User: A histidine sits on a strand in the middle of this site, with arginines around the rim and a tyrosine on a nearby helix. The target is a HicA family toxin from a type II toxin-antitoxin system of Alphaproteobacteria.

Target: MSVASKVIVSALYKHGWERVRTEGSHWHFKKEGNPNLVTVVHPRKDNPIRYVKKLEKLSGVPLL

Starting 84-residue minibinder: DGGGPMNAEQAMSAIASLVFKMGEVQKEPDPDIQVRELKATLRKAEAVRRRLERQGDLYPVQISMLQDLERELRAAIRAAKRRQ

Computed backbone of the complex, before any changes:
Amino acid sequence: MSVASKVIVSALYKHGWERVRTEGSHWHFKKEGNPNLVTVVHPRKDNPIRYVKKLEKLSGVPLL
Amino acid sequence: DGGGPMNAEQAMSAIASLVFKMGEVQKEPDPDIQVRELKATLRKAEAVRRRLERQGDLYPVQISMLQDLERELRAAIRAAKRRQ
């Protein structure tokens, strides 16, 4: 099971995360009040579920 | 060495690249090639983790993510070896 980057990015924006830096295909997101950095490889059709679970934990955003 | 200290963005980018690489390697149908490539990926993950550990307690989340990835890689290597 996997998740497309566009779904992850959309969910992050919906929950108040902002893209603060881009390094090639690596998009870095932050949200005020959250100390964690969330990084998404964009574009990507199939992000591994274990990585998406870590992003979910870091962000508090449901991604699965 | 690999240069100066990693920041959080560099650490997260390295982790993402390694997770992506593992996924690509797991699609390799030849188990000999898959084992070799998984071992190479594991060595890279270990190197990044050790680099972060030398920086002290600055990046415990990233270190934990790398430890998880290393466990997954070791399990994937064992599975690929059973197919040899």
């Amino acid at each position: 099971m996997s998740v497309a980057s566009k779904v992850i990015v959309s969910a992050l924006y919906k929950h108040g995360w902002e893209r603060v830096r881009t390094e090639g295909s690596h998009w870095h997101f932050k949200k005020e009040g959250n100390p964690n950095l969330v990084t998404v490889v964009h574009p990507r059709k199939d992000n591994p579920i274990r990585y998406v679970k870590k992003l979910e934990k870091l962000s508090g955003v449901p991604l699965l | 060495d690999g240069g100066g200290p990693m920041n959080a963005e560099q650490a997260m980018s390295a982790i993402a690249s390694l997770v992506f690489k593992m996924g690509e390697v797991q699609k390799e149908p030849d188990p000999d090639i898959q084992v070799r490539e998984l071992k190479a990926t594991l060595r890279k993950a270990e190197a990044v983790r050790r680099r972060l550990e030398r920086q002290g307690d600055l990046y415990p989340v990233q270190i934990s993510m790398l430890q998880d990835l290393e466990r997954e890689l070791r399990a994937a290597i064992r599975a690929a070896k059973r197919r040899q």

How are variants compared?

Model: Each is set against the template, the best design so far. Structures and outcomes alike come from a prediction model and its rating of the interface, not from experiments. All swaps are in the binder, which faces the target with helices 1 and 3.

User: What does Ser13Asp do on helix 1?

Model: It ranks far lower. Serine rests against target His26 and hydrogen-bonds to it, whereas the aspartate variant cannot be placed reliably. A negative charge may be unwelcome near target Glu23.

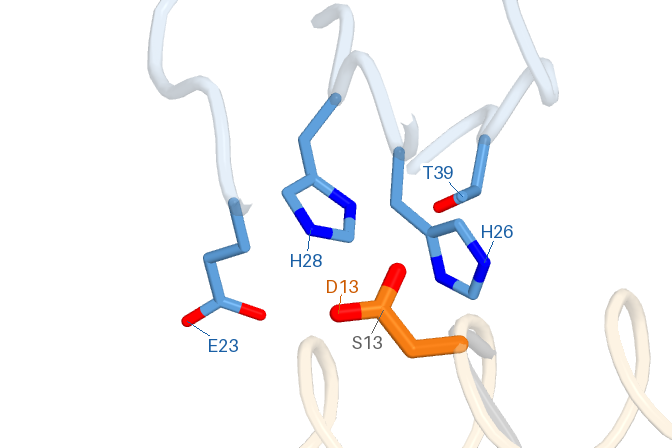
Ser13Asp laid onto the template's pose, with the old side chain gray, the new one orange, and target Glu23, His26, His28 and Thr39 blue. These views use one predicted model apiece and draw its polar contacts as dashes; only those that persist from model to model count as bonds in the text.

User: And Asp68Leu, on helix 3?

Model: It underperforms in silico. Aspartate forms a salt bridge with target Lys54, which leucine cannot do. That may be the cause, though the new pose is uncertain.

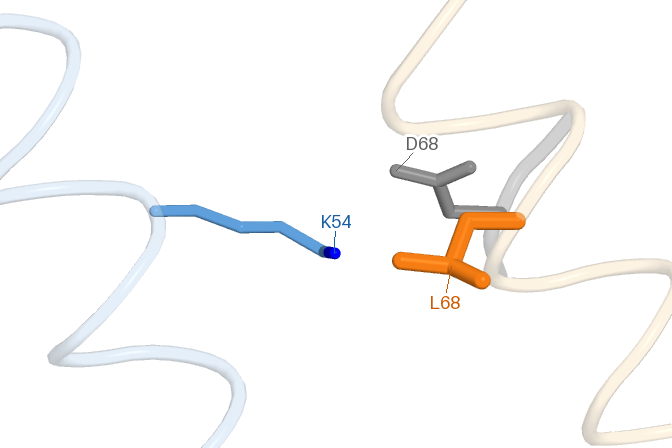
Asp68Leu beside target Lys54.

User: Ala16Ile, on helix 1?

Model: It ranks about the same, so alanine stays. Alanine grazes target Val41 and Tyr51, while isoleucine lies against Thr39 and Tyr51 with no evident benefit.

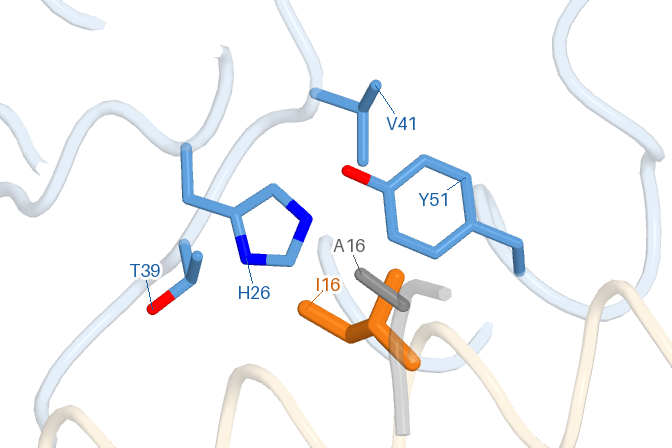
Ala16Ile with target His26, Thr39, Val41 and Tyr51.

User: What about Ser13Ala?

Model: It is far inferior by the score. The hydroxyl facing target His26 is gone, and no dependable pose emerges. Being small is apparently not enough here.

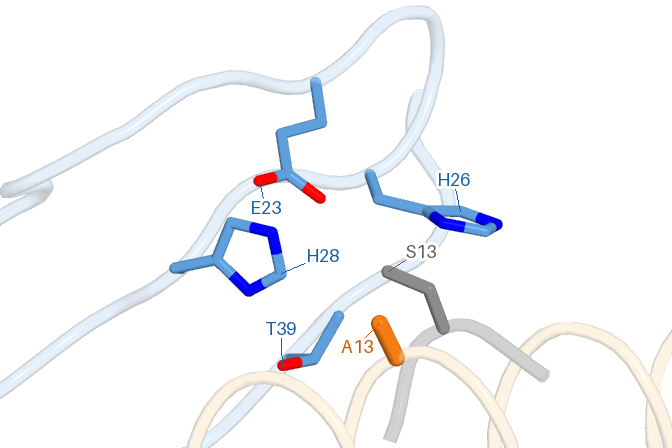
Ser13Ala near target His26 and His28.

User: Phe20Asn, further along helix 1?

Model: It ranks far higher and becomes the template. Phenylalanine simply leans on target Arg44. Asparagine meets Val41 and hydrogen-bonds with Arg44, including through backbone, so a compact amide seems to suit this loop better than a ring. Elsewhere, binder Ile15 reaches target Tyr51 and binder Ser64 bonds to Lys54, although binder Glu72 loses its salt bridge with Arg50.

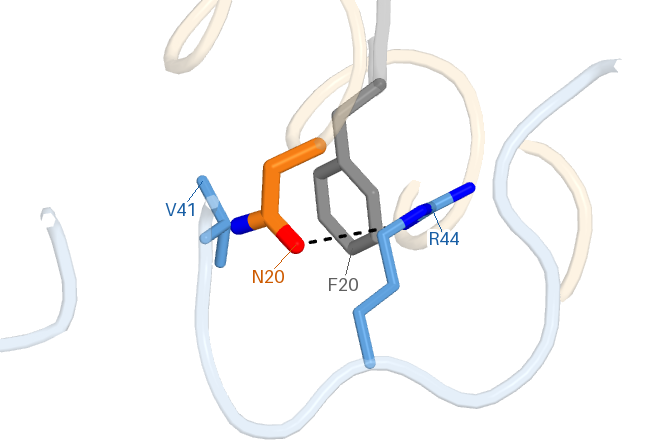
Phe20Asn with target Val41 and Arg44.

User: Glu9Tyr, early in that helix?

Model: This is predicted to stabilize the complex, and it joins Asn20 in the template. Both side chains lie against target Arg21, His28 and Leu37. Tyrosine gives up a salt bridge with Arg21 but removes a negative charge close to target Glu23, plausibly a favorable trade. Binder Ser13 also gains a hydrogen bond to His28.

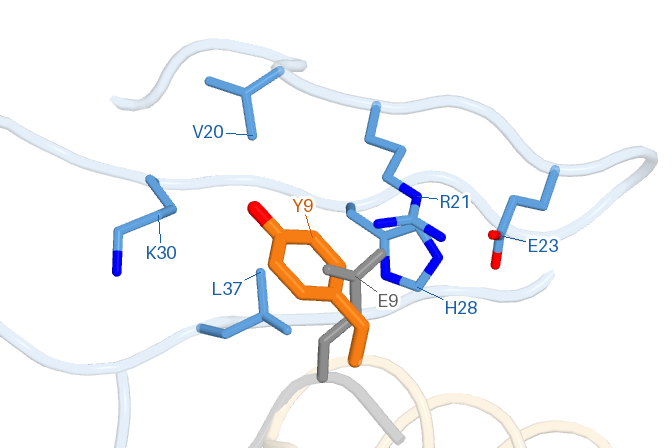
Glu9Tyr among target Arg21, Glu23, His28 and Leu37.

User: How does Met65Ser fare on helix 3?

Model: The variant is expected to be a much weaker binder. In the starting design, methionine nestles against target Tyr51 and Lys54. Serine is probably too short and polar to replace it, though there is no trustworthy pose to inspect.

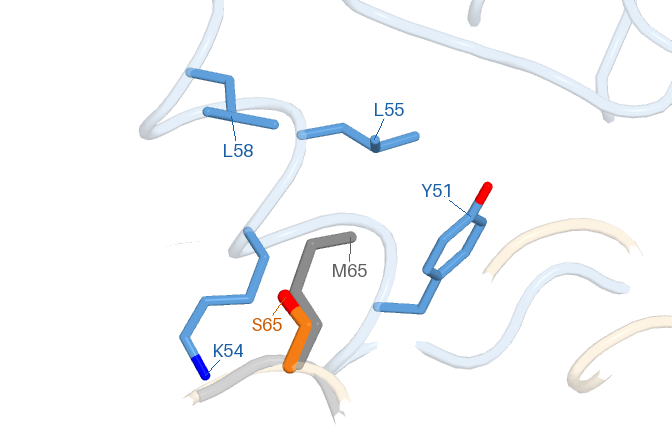
Met65Ser laid onto the template's pose, near target Tyr51, Lys54 and Leu58.

User: Asp68Gly?

Model: It ranks far lower. The salt bridge with target Lys54 disappears, and glycine keeps no steady contact. Binder Ser64 also loses its bond to that lysine. Besides lacking charge, glycine may loosen the helix.

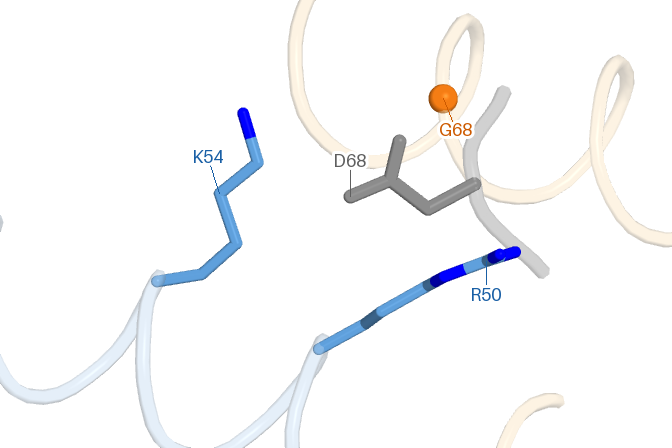
Asp68Gly with target Arg50 and Lys54.

User: And Asp68Asn?

Model: It underperforms badly in silico, with no reliable pose. Asparagine is close to aspartate in shape but neutral, which suggests that the charge facing target Lys54 is what counts.

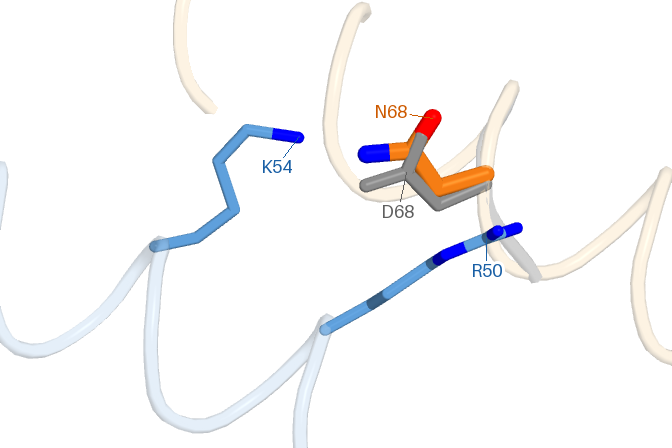
Asp68Asn laid onto the template's pose, beside target Arg50 and Lys54.

User: What happens with Val61Tyr on helix 3?

Model: It is predicted to destabilize the complex greatly. Valine fits against target Lys54, Lys57 and Leu58, while tyrosine keeps only the latter two. Binder Ile15 also leaves target Tyr51, so the bulky ring may shift how the binder sits.

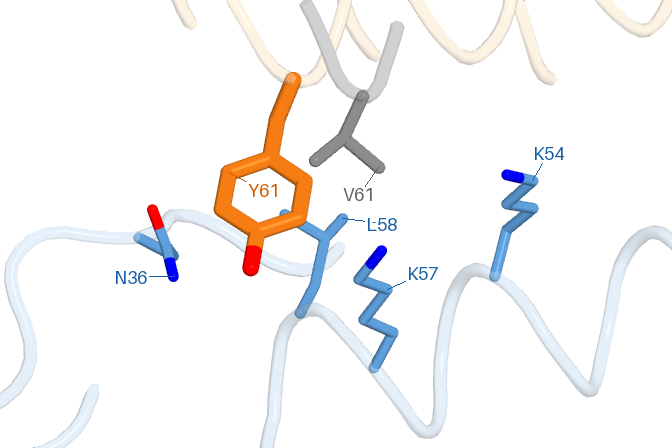
Val61Tyr with target Asn36, Lys54, Lys57 and Leu58.

User: Ser64Trp, one turn along?

Model: By the score, it is far inferior. Tryptophan touches target Lys54 but lacks serine's hydrogen bond to it. Binder Met12 and Ile15 also lose their contacts with target Leu58 and Tyr51, respectively.

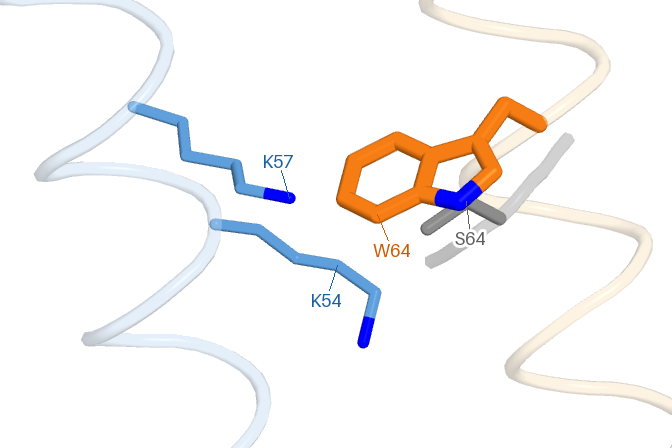
Ser64Trp beside target Lys54 and Lys57.

User: Back on helix 1, Ser13Thr?

Model: It ranks about level, and serine stays. Serine hydrogen-bonds to target His26 and His28, whereas threonine only rests against His26. Those particular bonds therefore seem dispensable when a similar small, polar side chain fills the space.

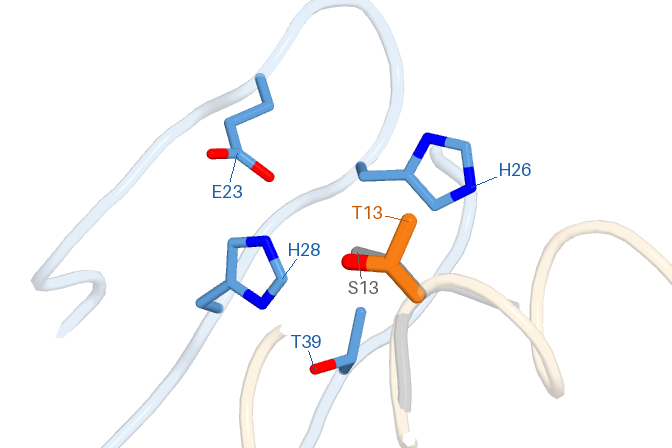
Ser13Thr near target His26 and His28.

User: Ser13Gln?

Model: That ranks far lower. Glutamine touches target Glu23 and His26, trading the histidine hydrogen bonds for one to Glu23, and binder Ile15 leaves target Tyr51. Since threonine also loses those bonds, length is the likelier problem.

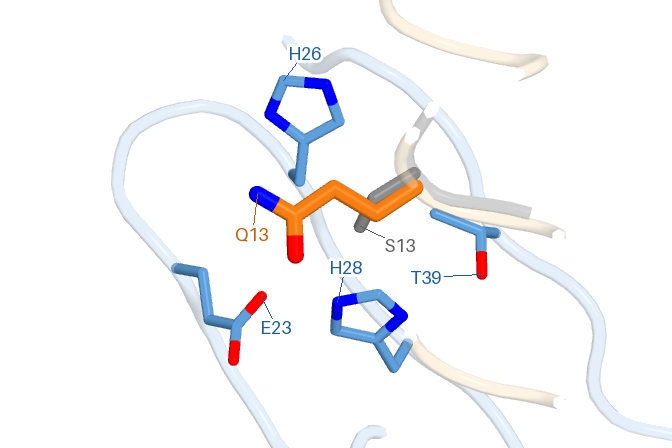
Ser13Gln with target Glu23, His26 and His28.

User: Ser17Glu, on the next turn?

Model: A weaker binder is expected. Serine hydrogen-bonds to target His26, while glutamate only brushes it, perhaps being too long to line up with the ring.

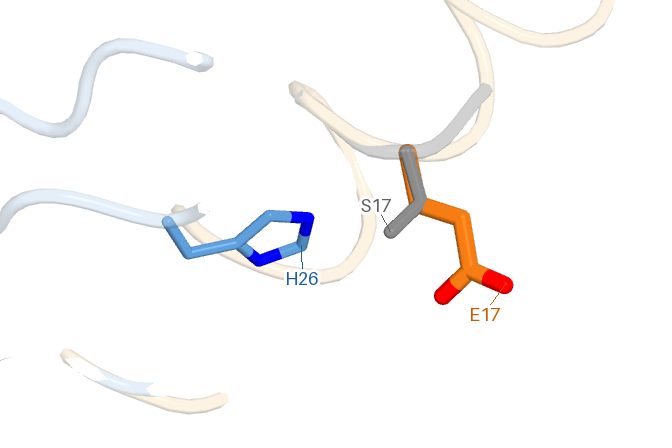
Ser17Glu beside target His26.

User: What does Ser64Ala do?

Model: It underperforms by a wide margin in silico. The hydrogen bond to target Lys54 goes, and alanine makes no lasting contact. Binder Met12 and Val61 also come away from target Leu58. Taken with tryptophan, this points to the hydroxyl rather than size alone.

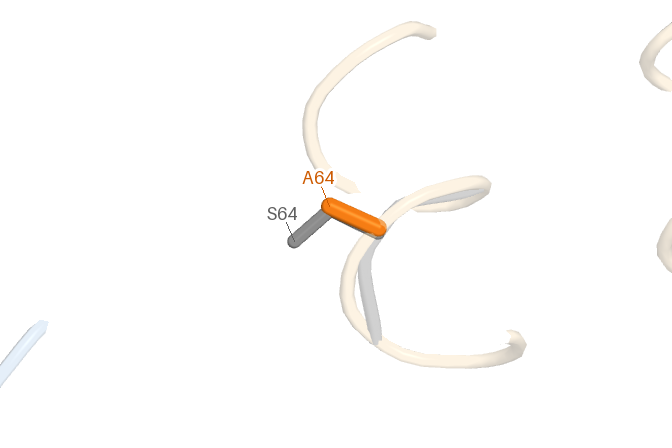
Ser64Ala with the old binder laid onto the new pose and no target residue close enough to draw.

User: Gly23Thr, late in helix 1?

Model: The ranking is essentially unchanged, so glycine stays. Glycine hardly reaches target Arg44, while threonine sits against it. That gain may be offset as binder Glu24 and Lys27 approach like charges on target Asp46 and Arg44.

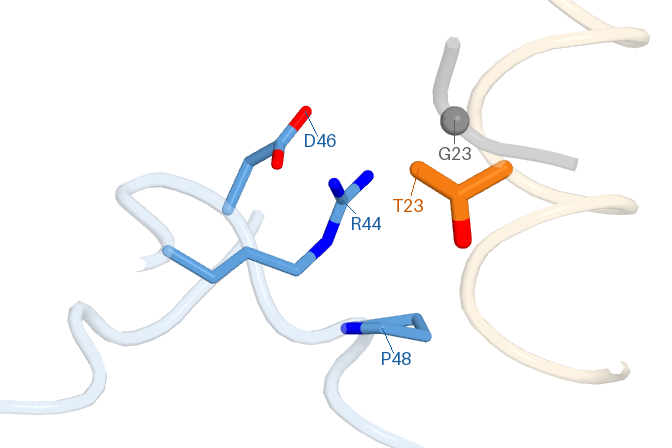
Gly23Thr with target Arg44, Asp46 and Pro48.

User: Val19Phe, on the same helix?

Model: It outperforms the template in silico and is carried forward. Valine contacts target Pro48 and Tyr51, while phenylalanine spans Arg50, Tyr51 and Lys54. The ring probably suits the tyrosine and the long aliphatic stems of the two basic residues. Binder Ala16 and Met22 also settle against Tyr51 and Arg50, respectively, though some contacts with target Leu58 are lost.

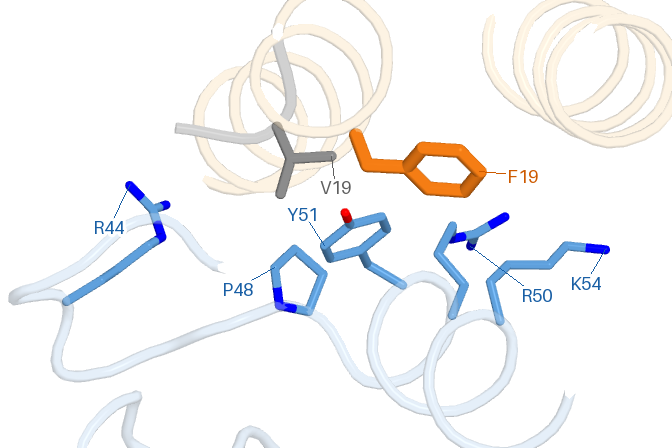
Val19Phe among target Pro48, Arg50, Tyr51 and Lys54.

User: Ala16Leu?

Model: It is predicted to destabilize the complex severely. Alanine now sits against target Tyr51, and leucine yields no convincing pose. Isoleucine is tolerated in the starting design, so bulk alone is no explanation. Leucine's shape or tighter space in this template might be responsible.

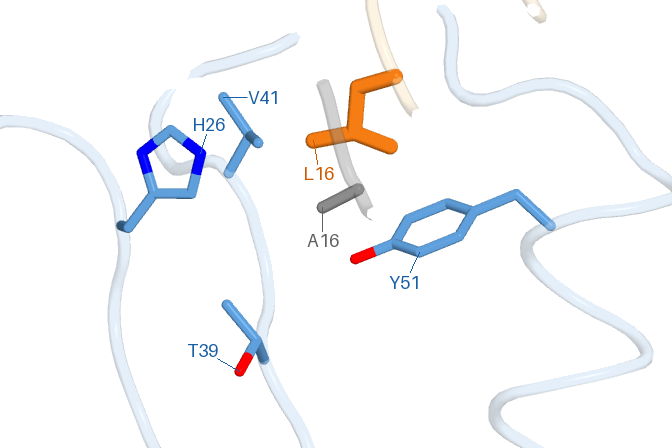
Ala16Leu with target His26, Thr39, Val41 and Tyr51.

User: Glu72Asp, on helix 3?

Model: It is comparable by the score, and glutamate stays. In this template either acid forms a salt bridge with target Arg50, suggesting that length matters little. Aspartate also lies against that arginine, while binder Met22 loses touch with it.

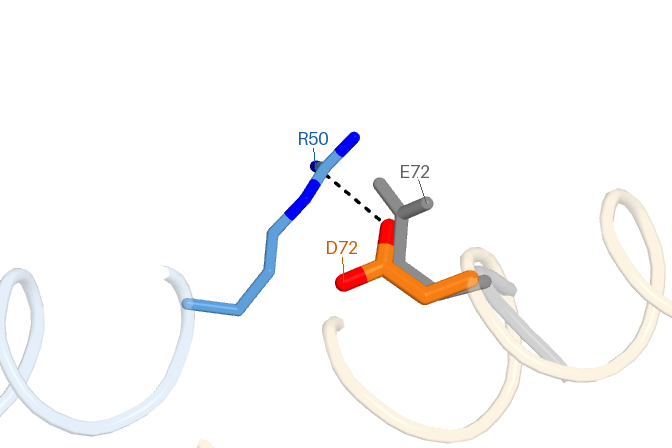
Glu72Asp beside target Arg50.

User: Which design ranks highest overall?

Model: The one carrying Glu9Tyr, Val19Phe and Phe20Asn. It ranks far higher than the start, and its interface is predicted with confidence.

Its sequence: DGGGPMNAYQAMSAIASLFNKMGEVQKEPDPDIQVRELKATLRKAEAVRRRLERQGDLYPVQISMLQDLERELRAAIRAAKRRQ

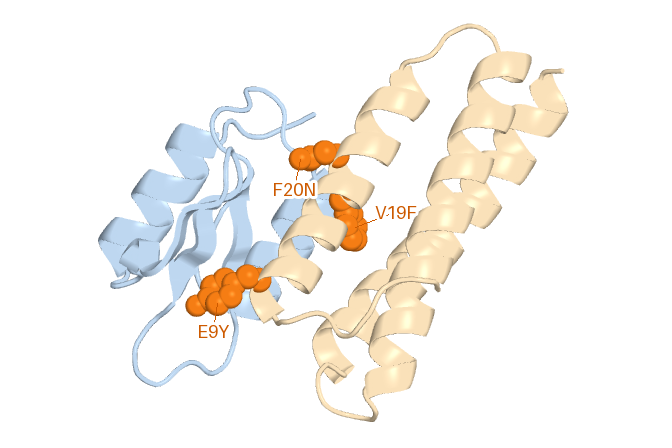
The whole final complex, with the target pale blue, the binder pale orange and the side chains changed by Glu9Tyr, Val19Phe and Phe20Asn as orange spheres.

User: So what does this target want from a binder?

Model: On helix 1, the predictions favor tyrosine at 9 against target Arg21, His28 and Leu37, and phenylalanine at 19 against Arg50, Tyr51 and Lys54. They prefer small hydroxyl side chains facing target His26: serine or threonine at 13 and serine at 17. Asparagine is favored at 20 beside target Arg44, although the final model shows contact there without the earlier hydrogen bonds.

On helix 3, they favor serine at 64, methionine at 65 and negatively charged aspartate at 68, all near target Lys54, with either acid at 72 facing Arg50.

They disfavor removing the charge at 68, dropping the hydroxyl at 13, 17 or 64, shrinking 65 to serine, and placing tyrosine at 61 or leucine at 16.